Antibody Fv variants against a YcfA-like protein

The target was a YcfA-like protein from Hyphomicrobiales, possibly a single domain of it. The modelled site covered several strands, their adjoining loops and one side of a helix.

Target sequence: MATKRDRFISELRAEAEARNLPFRVAYGRGKGGHAMVYVGDRLTTLPSREIDPKTGRKIKKQLGLG

Starting heavy and light variable domains: VH: EVQLVQSGAEVKKPGESLKISCKGSGYTFTFYFIGWVRQMPGKGLEWMGIIFPEDSETRYSPSFQGQVTISADKSITTAYLQWSSLKASDTAMYYCARALEPVTPAFAYWGQGTLVTVSS VL: DIVMTQTPLSSPVTLGQPASISCRSSQSLALLDGTIQLSWLQQRPGQPPRLLIYKASTRFSGVPDRFSGSGAGTDFTLKISRVEAEDVGVYYCMQTLQLPITFGGGTKVEIK

Computed backbone of the complex, before any changes:
Amino acid sequence: MATKRDRFISELRAEAEARNLPFRVAYGRGKGGHAMVYVGDRLTTLPSREIDPKTGRKIKKQLGLG
Amino acid sequence: EVQLVQSGAEVKKPGESLKISCKGSGYTFTFYFIGWVRQMPGKGLEWMGIIFPEDSETRYSPSFQGQVTISADKSITTAYLQWSSLKASDTAMYYCARALEPVTPAFAYWGQGTLVTVSS
Amino acid sequence: DIVMTQTPLSSPVTLGQPASISCRSSQSLALLDGTIQLSWLQQRPGQPPRLLIYKASTRFSGVPDRFSGSGAGTDFTLKISRVEAEDVGVYYCMQTLQLPITFGGGTKVEIK
């Protein structure tokens, strides 16, 4: 089942691909459900919970996508 | 216990090829990226790149892009660093290191180092 | 690239006295969730680097509690409360917020 986080990750992937930037997601194994997203040379953690629009915009800015 | 065991010291001449290895044990090899770090004699640490062993995807430092190849063979839990043509300036200690966790990209576990000496 | 600047370059310390090492980054190392992508490594003479502190202040397993890390934003400190002979070596800060991963130039701790 696709979560709101999974949909947000798909948005990030599409935006990275449109800019010809490498994209990768690494999921946590020893701590909750956090994920690490790589876009080009930038990276950030994504929380396991839903990502509200304000947080989503900040994440995109940190990744150089917006 | 997590261990990274590197191949032994190498003495080479300029222009020769070289592939050094880093064998991981005590953990699931494909869960964590492996990085390579250079330390030139008497100098600090320089990140060369990382590899995600699950699919062999790599990220290189700009200083090393095109200068070395990072690879892995997950069937034998081993990462590699290789040069097609060594230069005297490649003389250094080379360390492999494993990420602490996928979401905490600190280098927590280090190999013992491989000294590479390149001289005429 | 994120530039990491360490001071001092050399820190001679009397045995049993504290040592303090500073690291500054050219930009913030904080993720949006507040996690700080700053680690401290120790390299004893003739040995590989060893992780001491990650996330600016979390001690790695097996690291004595005389080692502590602090700081936020761009200004970070590693403290050794009582320097022991085994603490001689070079200490590096390392950022993992962006690729390329970058290190400070190192601080040599030695007994005077």

All structures and outcomes came from computation, not experiment. Numbering is sequential along each chain. Binder residues are marked heavy or light, and all others belong to the target.

Trial 1 made light L97S in CDR-L3 of the starting design, where leucine grazed target L43 and Q62. The variant was expected to bind more tightly and became the working design. Serine kept only the marginal contact with L43, while heavy P102 gained packing on A26 and Y27, and light D33 replaced light L31 in packing on T45. The smaller residue may have let the interface resettle.

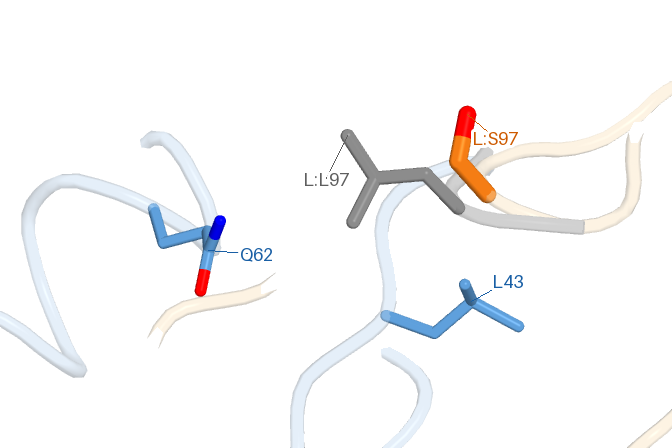
Light L97S near target L43 and Q62, with the old side chain gray, the new one orange and target residues blue. These views use one predicted model apiece and draw its polar contacts as dashes; some don't hold up in repeat predictions, and the text doesn't count them.

Trial 2 combined heavy F31L and R59Y with light D33S and L99I. Heavy F31 had rested on target R29, heavy R59 had skirted P22 to R24, Y38 and G40, and light D33 and L99 had hydrogen-bonded to T45 and D41, respectively. Grafting these mutations onto the working design greatly loosened its predicted grip, and they were dropped. No reliable binding geometry emerged, and no single mutation could be blamed.

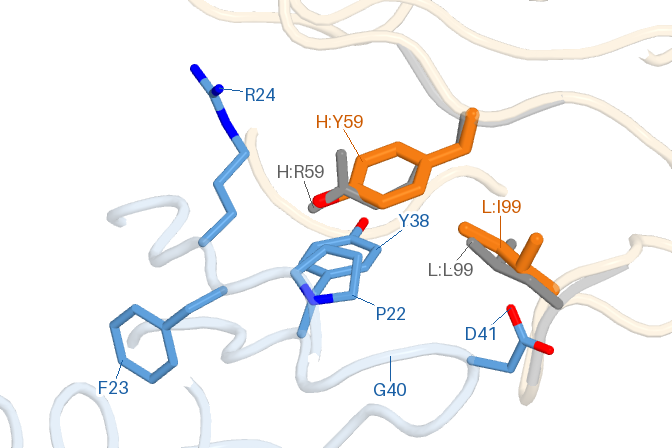
Heavy R59Y and light L99I, laid onto the earlier design's pose, near target P22 to R24, Y38, G40 and D41.

Trial 3 made heavy F52Y in CDR-H2, where phenylalanine lay against target R24 and Y38. The mutation was predicted to render the binder far less potent at binding and was not kept. The complex could not be modelled with confidence, but the added hydroxyl may have been buried without a hydrogen-bond partner.

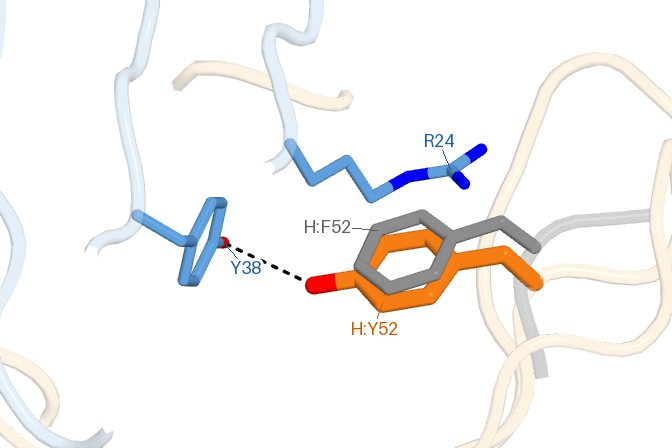
Heavy F52Y with target R24 and Y38.

Trial 4 introduced heavy P102Y in CDR-H3, where proline fitted against target A26, Y27 and G28. With this change the computation showed looser binding, so proline stayed. The variant's placement was uncertain, though tyrosine was plausibly too large to sit so near the target backbone.

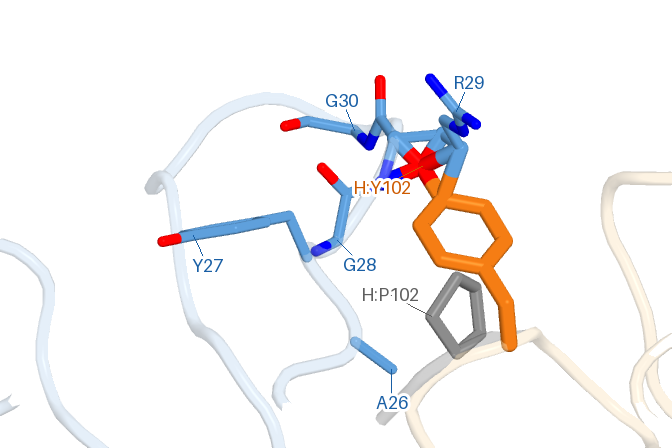
Heavy P102Y with target A26 to G30.

Trial 5 combined heavy F52Y and V103M with light D33L and L99K. The original residues had touched, in order, target R24 and Y38, H34 to M36, T45, and D41. The variant was expected to bind far more weakly and was set aside. Its contacts were unresolved. Heavy F52Y had been damaging alone and could have sufficed to cause the loss.

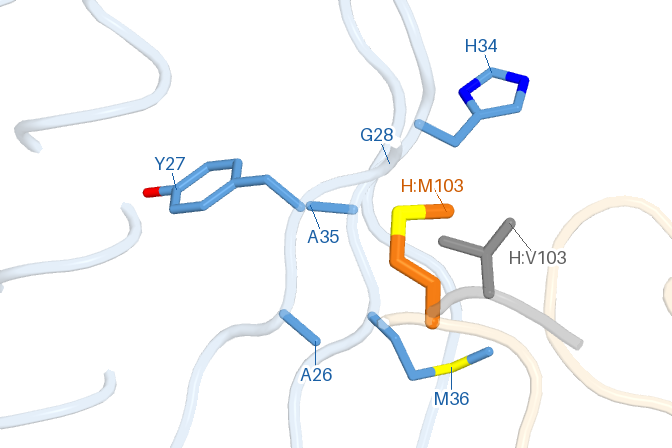
Heavy V103M with target A26 to G28 and H34 to M36.

Trial 6 made heavy P102L, again replacing the proline beside target A26 to G28. Adding it to the working design sharply loosened the modelled grip, and it was rejected. No dependable pose was found. Leucine, like tyrosine, probably needed more room than this position offered.

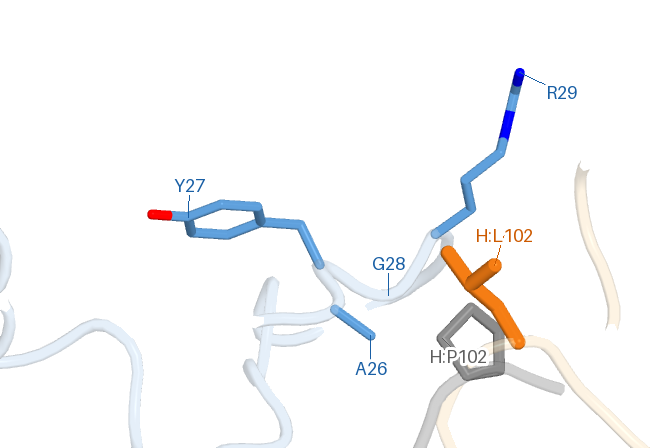
Heavy P102L with target A26 to R29.

Trial 7 made light L32W in CDR-L1, where leucine leaned on K58 and I59 of the target helix and bonded to Q62 through its backbone. The mutation was predicted to make the binder much more potent at binding and entered the working design. Tryptophan kept those contacts, reached T44, P47 and T55, and hydrogen-bonded to the backbone and side chain of T45. Its broad ring and polar NH likely suited this partly polar space between strand and helix.

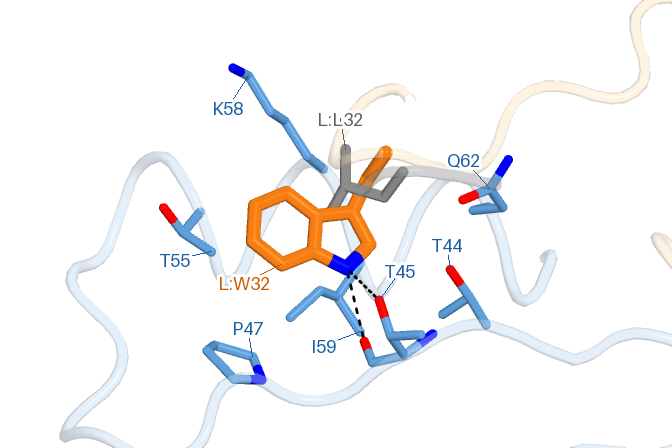
Light L32W with target T44, T45, P47, T55, K58, I59 and Q62.

Trial 8 introduced light L99Y in CDR-L3, where leucine touched target D41 and shared a backbone hydrogen bond with it. With tyrosine in place, predicted binding was far looser, and leucine was retained. Tyrosine preserved the bond and added packing against Y38, while light Q98 lost contact with R42. The ring may have displaced the loop, but the contacts did not explain so large a loss.

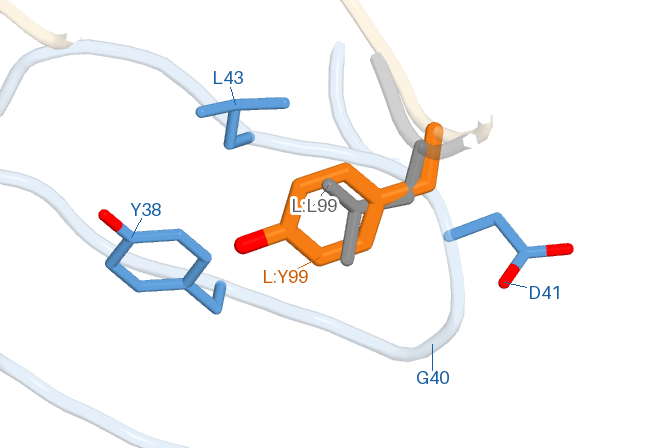
Light L99Y with target Y38, G40, D41 and L43.

Trial 9 combined heavy V103T with light L31F, W32S and S97N. Heavy V103 had contacted target H34 and A35, light L31 had met T44 and Q62, light W32 had bridged strand and helix, and light S97 had brushed L43. The variant was expected to bind much more weakly and was discarded. It could not be placed reliably. Losing the tryptophan was a plausible contributor, although its effect was not isolated.

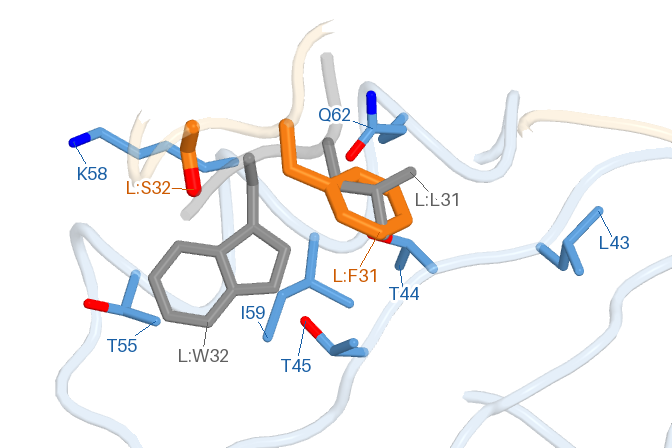
Light W32S and L31F, laid onto the earlier design's pose, near target L43 to T45, T55, K58, I59 and Q62.

Trial 10 joined heavy F33R and P102N to light D33T and S97G. Heavy F33 and light S97 had only grazed target Y38 and L43, respectively, whereas heavy P102 had covered A26 to G28 and light D33 had bonded to T45. Grafting the set onto the working design severely weakened its computed grip, so none was kept. Without a trustworthy structure, the cause remained open.

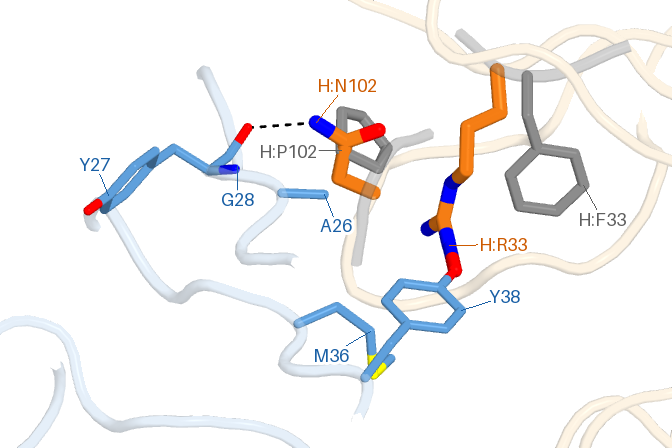
Heavy P102N and F33R with target A26 to G28, M36 and Y38.

Trial 11 combined heavy F33V and V103K with light D33S and L99F. The old heavy residues had lain near target Y38, H34 and A35, and the light ones had bonded to T45 and D41. The mutations were predicted to leave the binder far less potent at binding and were dropped. Heavy K103 bonded to the H34 backbone and light F99 reached Y38, but light S33 lost the T45 bond and heavy V33 made no lasting contact. Those losses, or added positive charge near an arginine-rich surface, may have outweighed the gains.

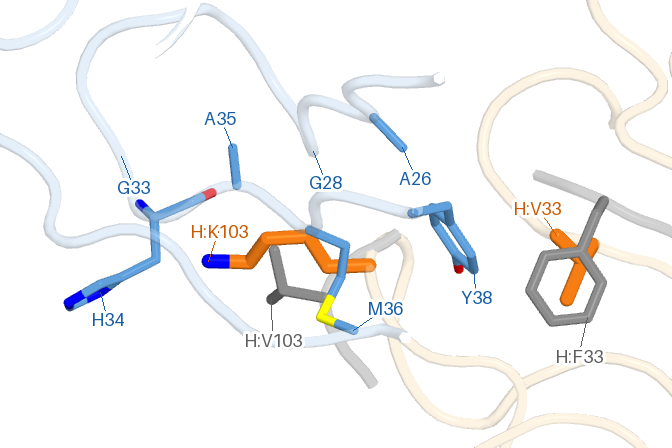
Heavy V103K and F33V with target A26, G28, G33 to M36 and Y38.

Trial 12 introduced heavy F52W and E57Q with light W32Q and I101F. Heavy F52 had packed against target R24 and Y38, heavy E57 had formed a salt bridge with R24, light W32 had spanned strand and helix, and light I101 had lacked a stable contact. With these changes the model showed tighter binding, and all four joined the working design.

Heavy W52 kept both partners. Heavy Q57 lay against R24 and bonded to the F23 backbone, while heavy E54 took up a salt bridge with R24. Light Q32 gave up P47 and T55 but preserved the T45 bonds and added a backbone bond to T44, and light F101 reached L43. New nonpolar packing alongside conserved hydrogen bonding probably helped, although no mutation could be credited separately.

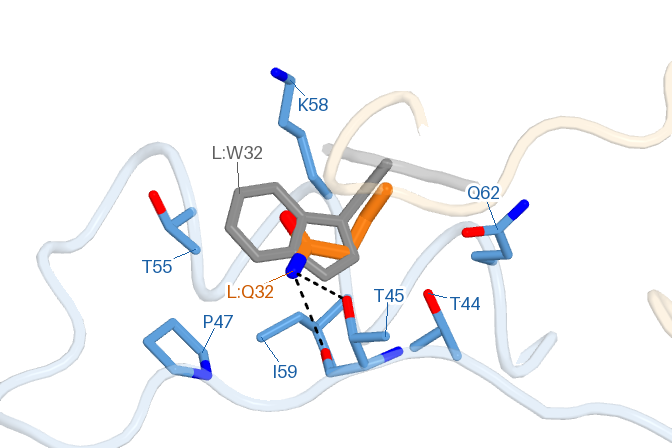
Light W32Q with target T44, T45, P47, T55, K58, I59 and Q62.

Trial 13 retested heavy P102Y, with the proline now touching target A26 through R29. The variant was expected to bind more weakly than the working design and was not adopted. Tyrosine held Y27 to R29 but lost A26, and the salt bridge from heavy E54 to R24 disappeared, suggesting that the bulky ring shifted the heavy chain.

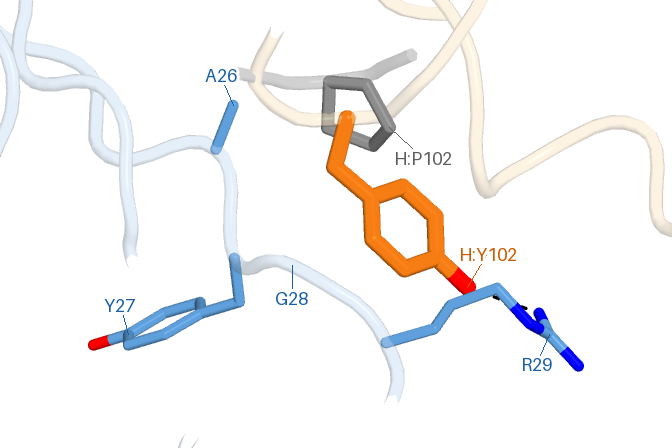
Heavy P102Y with target A26 to R29.

Trial 14 made heavy P102A against the same target stretch. This substitution left the predicted grip about unchanged, and the working design kept proline. Alanine contacted only A26 and Y27, implying that compactness mattered more than the proline ring or its contacts with G28 and R29.

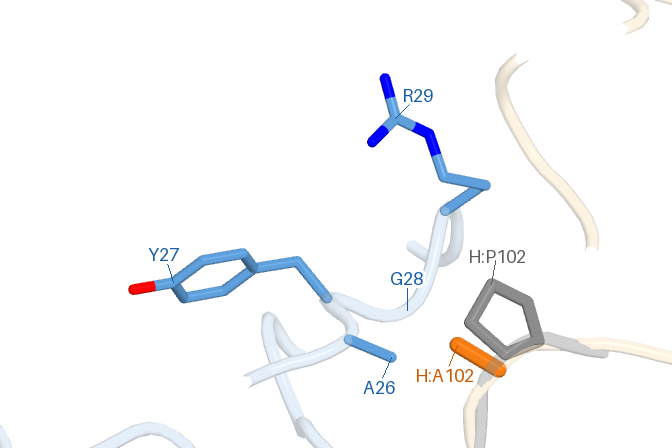
Heavy P102A with target A26 to R29.

Trial 15 combined heavy F31D and V103T with light Q32S and S97N. The old heavy residues had touched target R29, H34 and A35, light Q32 had engaged T44, T45 and the helix, and light S97 had brushed L43. The set was predicted to render the binder less potent at binding and was rejected. Heavy D31 gained a salt bridge with R29, but light S32 lost the T45 bonds and helix packing, and heavy P102 lost A26 to G28. Serine was probably too short, though the other mutations may have contributed.

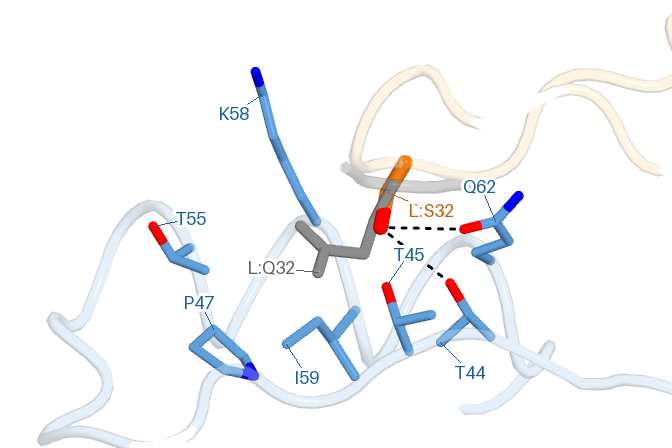
Light Q32S with target T44, T45, P47, T55, K58, I59 and Q62.

The best design overall was that of trial 12, with a confidently modelled interface and predicted binding far stronger than at the start. Relative to the starting sequence, it carried heavy F52W and E57Q and light L32Q, L97S and I101F.

Final sequence: VH: EVQLVQSGAEVKKPGESLKISCKGSGYTFTFYFIGWVRQMPGKGLEWMGIIWPEDSQTRYSPSFQGQVTISADKSITTAYLQWSSLKASDTAMYYCARALEPVTPAFAYWGQGTLVTVSS VL: DIVMTQTPLSSPVTLGQPASISCRSSQSLALQDGTIQLSWLQQRPGQPPRLLIYKASTRFSGVPDRFSGSGAGTDFTLKISRVEAEDVGVYYCMQTSQLPFTFGGGTKVEIK

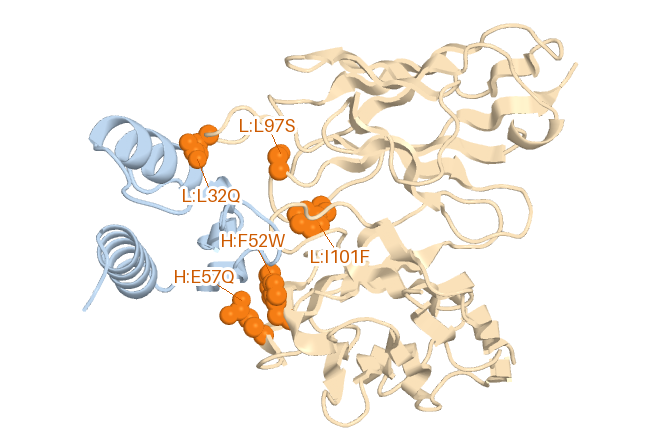
The final complex, with the target pale blue, the binder pale orange and side chains that differ from the start as orange spheres.

Overall, the predictions favored a side chain at light 32 long enough to pack on target K58 and I59 and able to hydrogen-bond to T45, as tryptophan and, in combination, glutamine did. They favored compact proline or alanine at heavy 102, and serine over leucine at light 97. The best models placed phenylalanine or tryptophan at heavy 52 against R24 and Y38, with acidic neighbors pairing with R24. They retained light D33 at T45, light L99 at D41 and heavy V103 at H34 and A35, and the final one added light F101 against L43. The changes to avoid were tyrosine at heavy 52 or light 99, bulky residues at heavy 102 and, judging only from combined mutations, serine at light 32.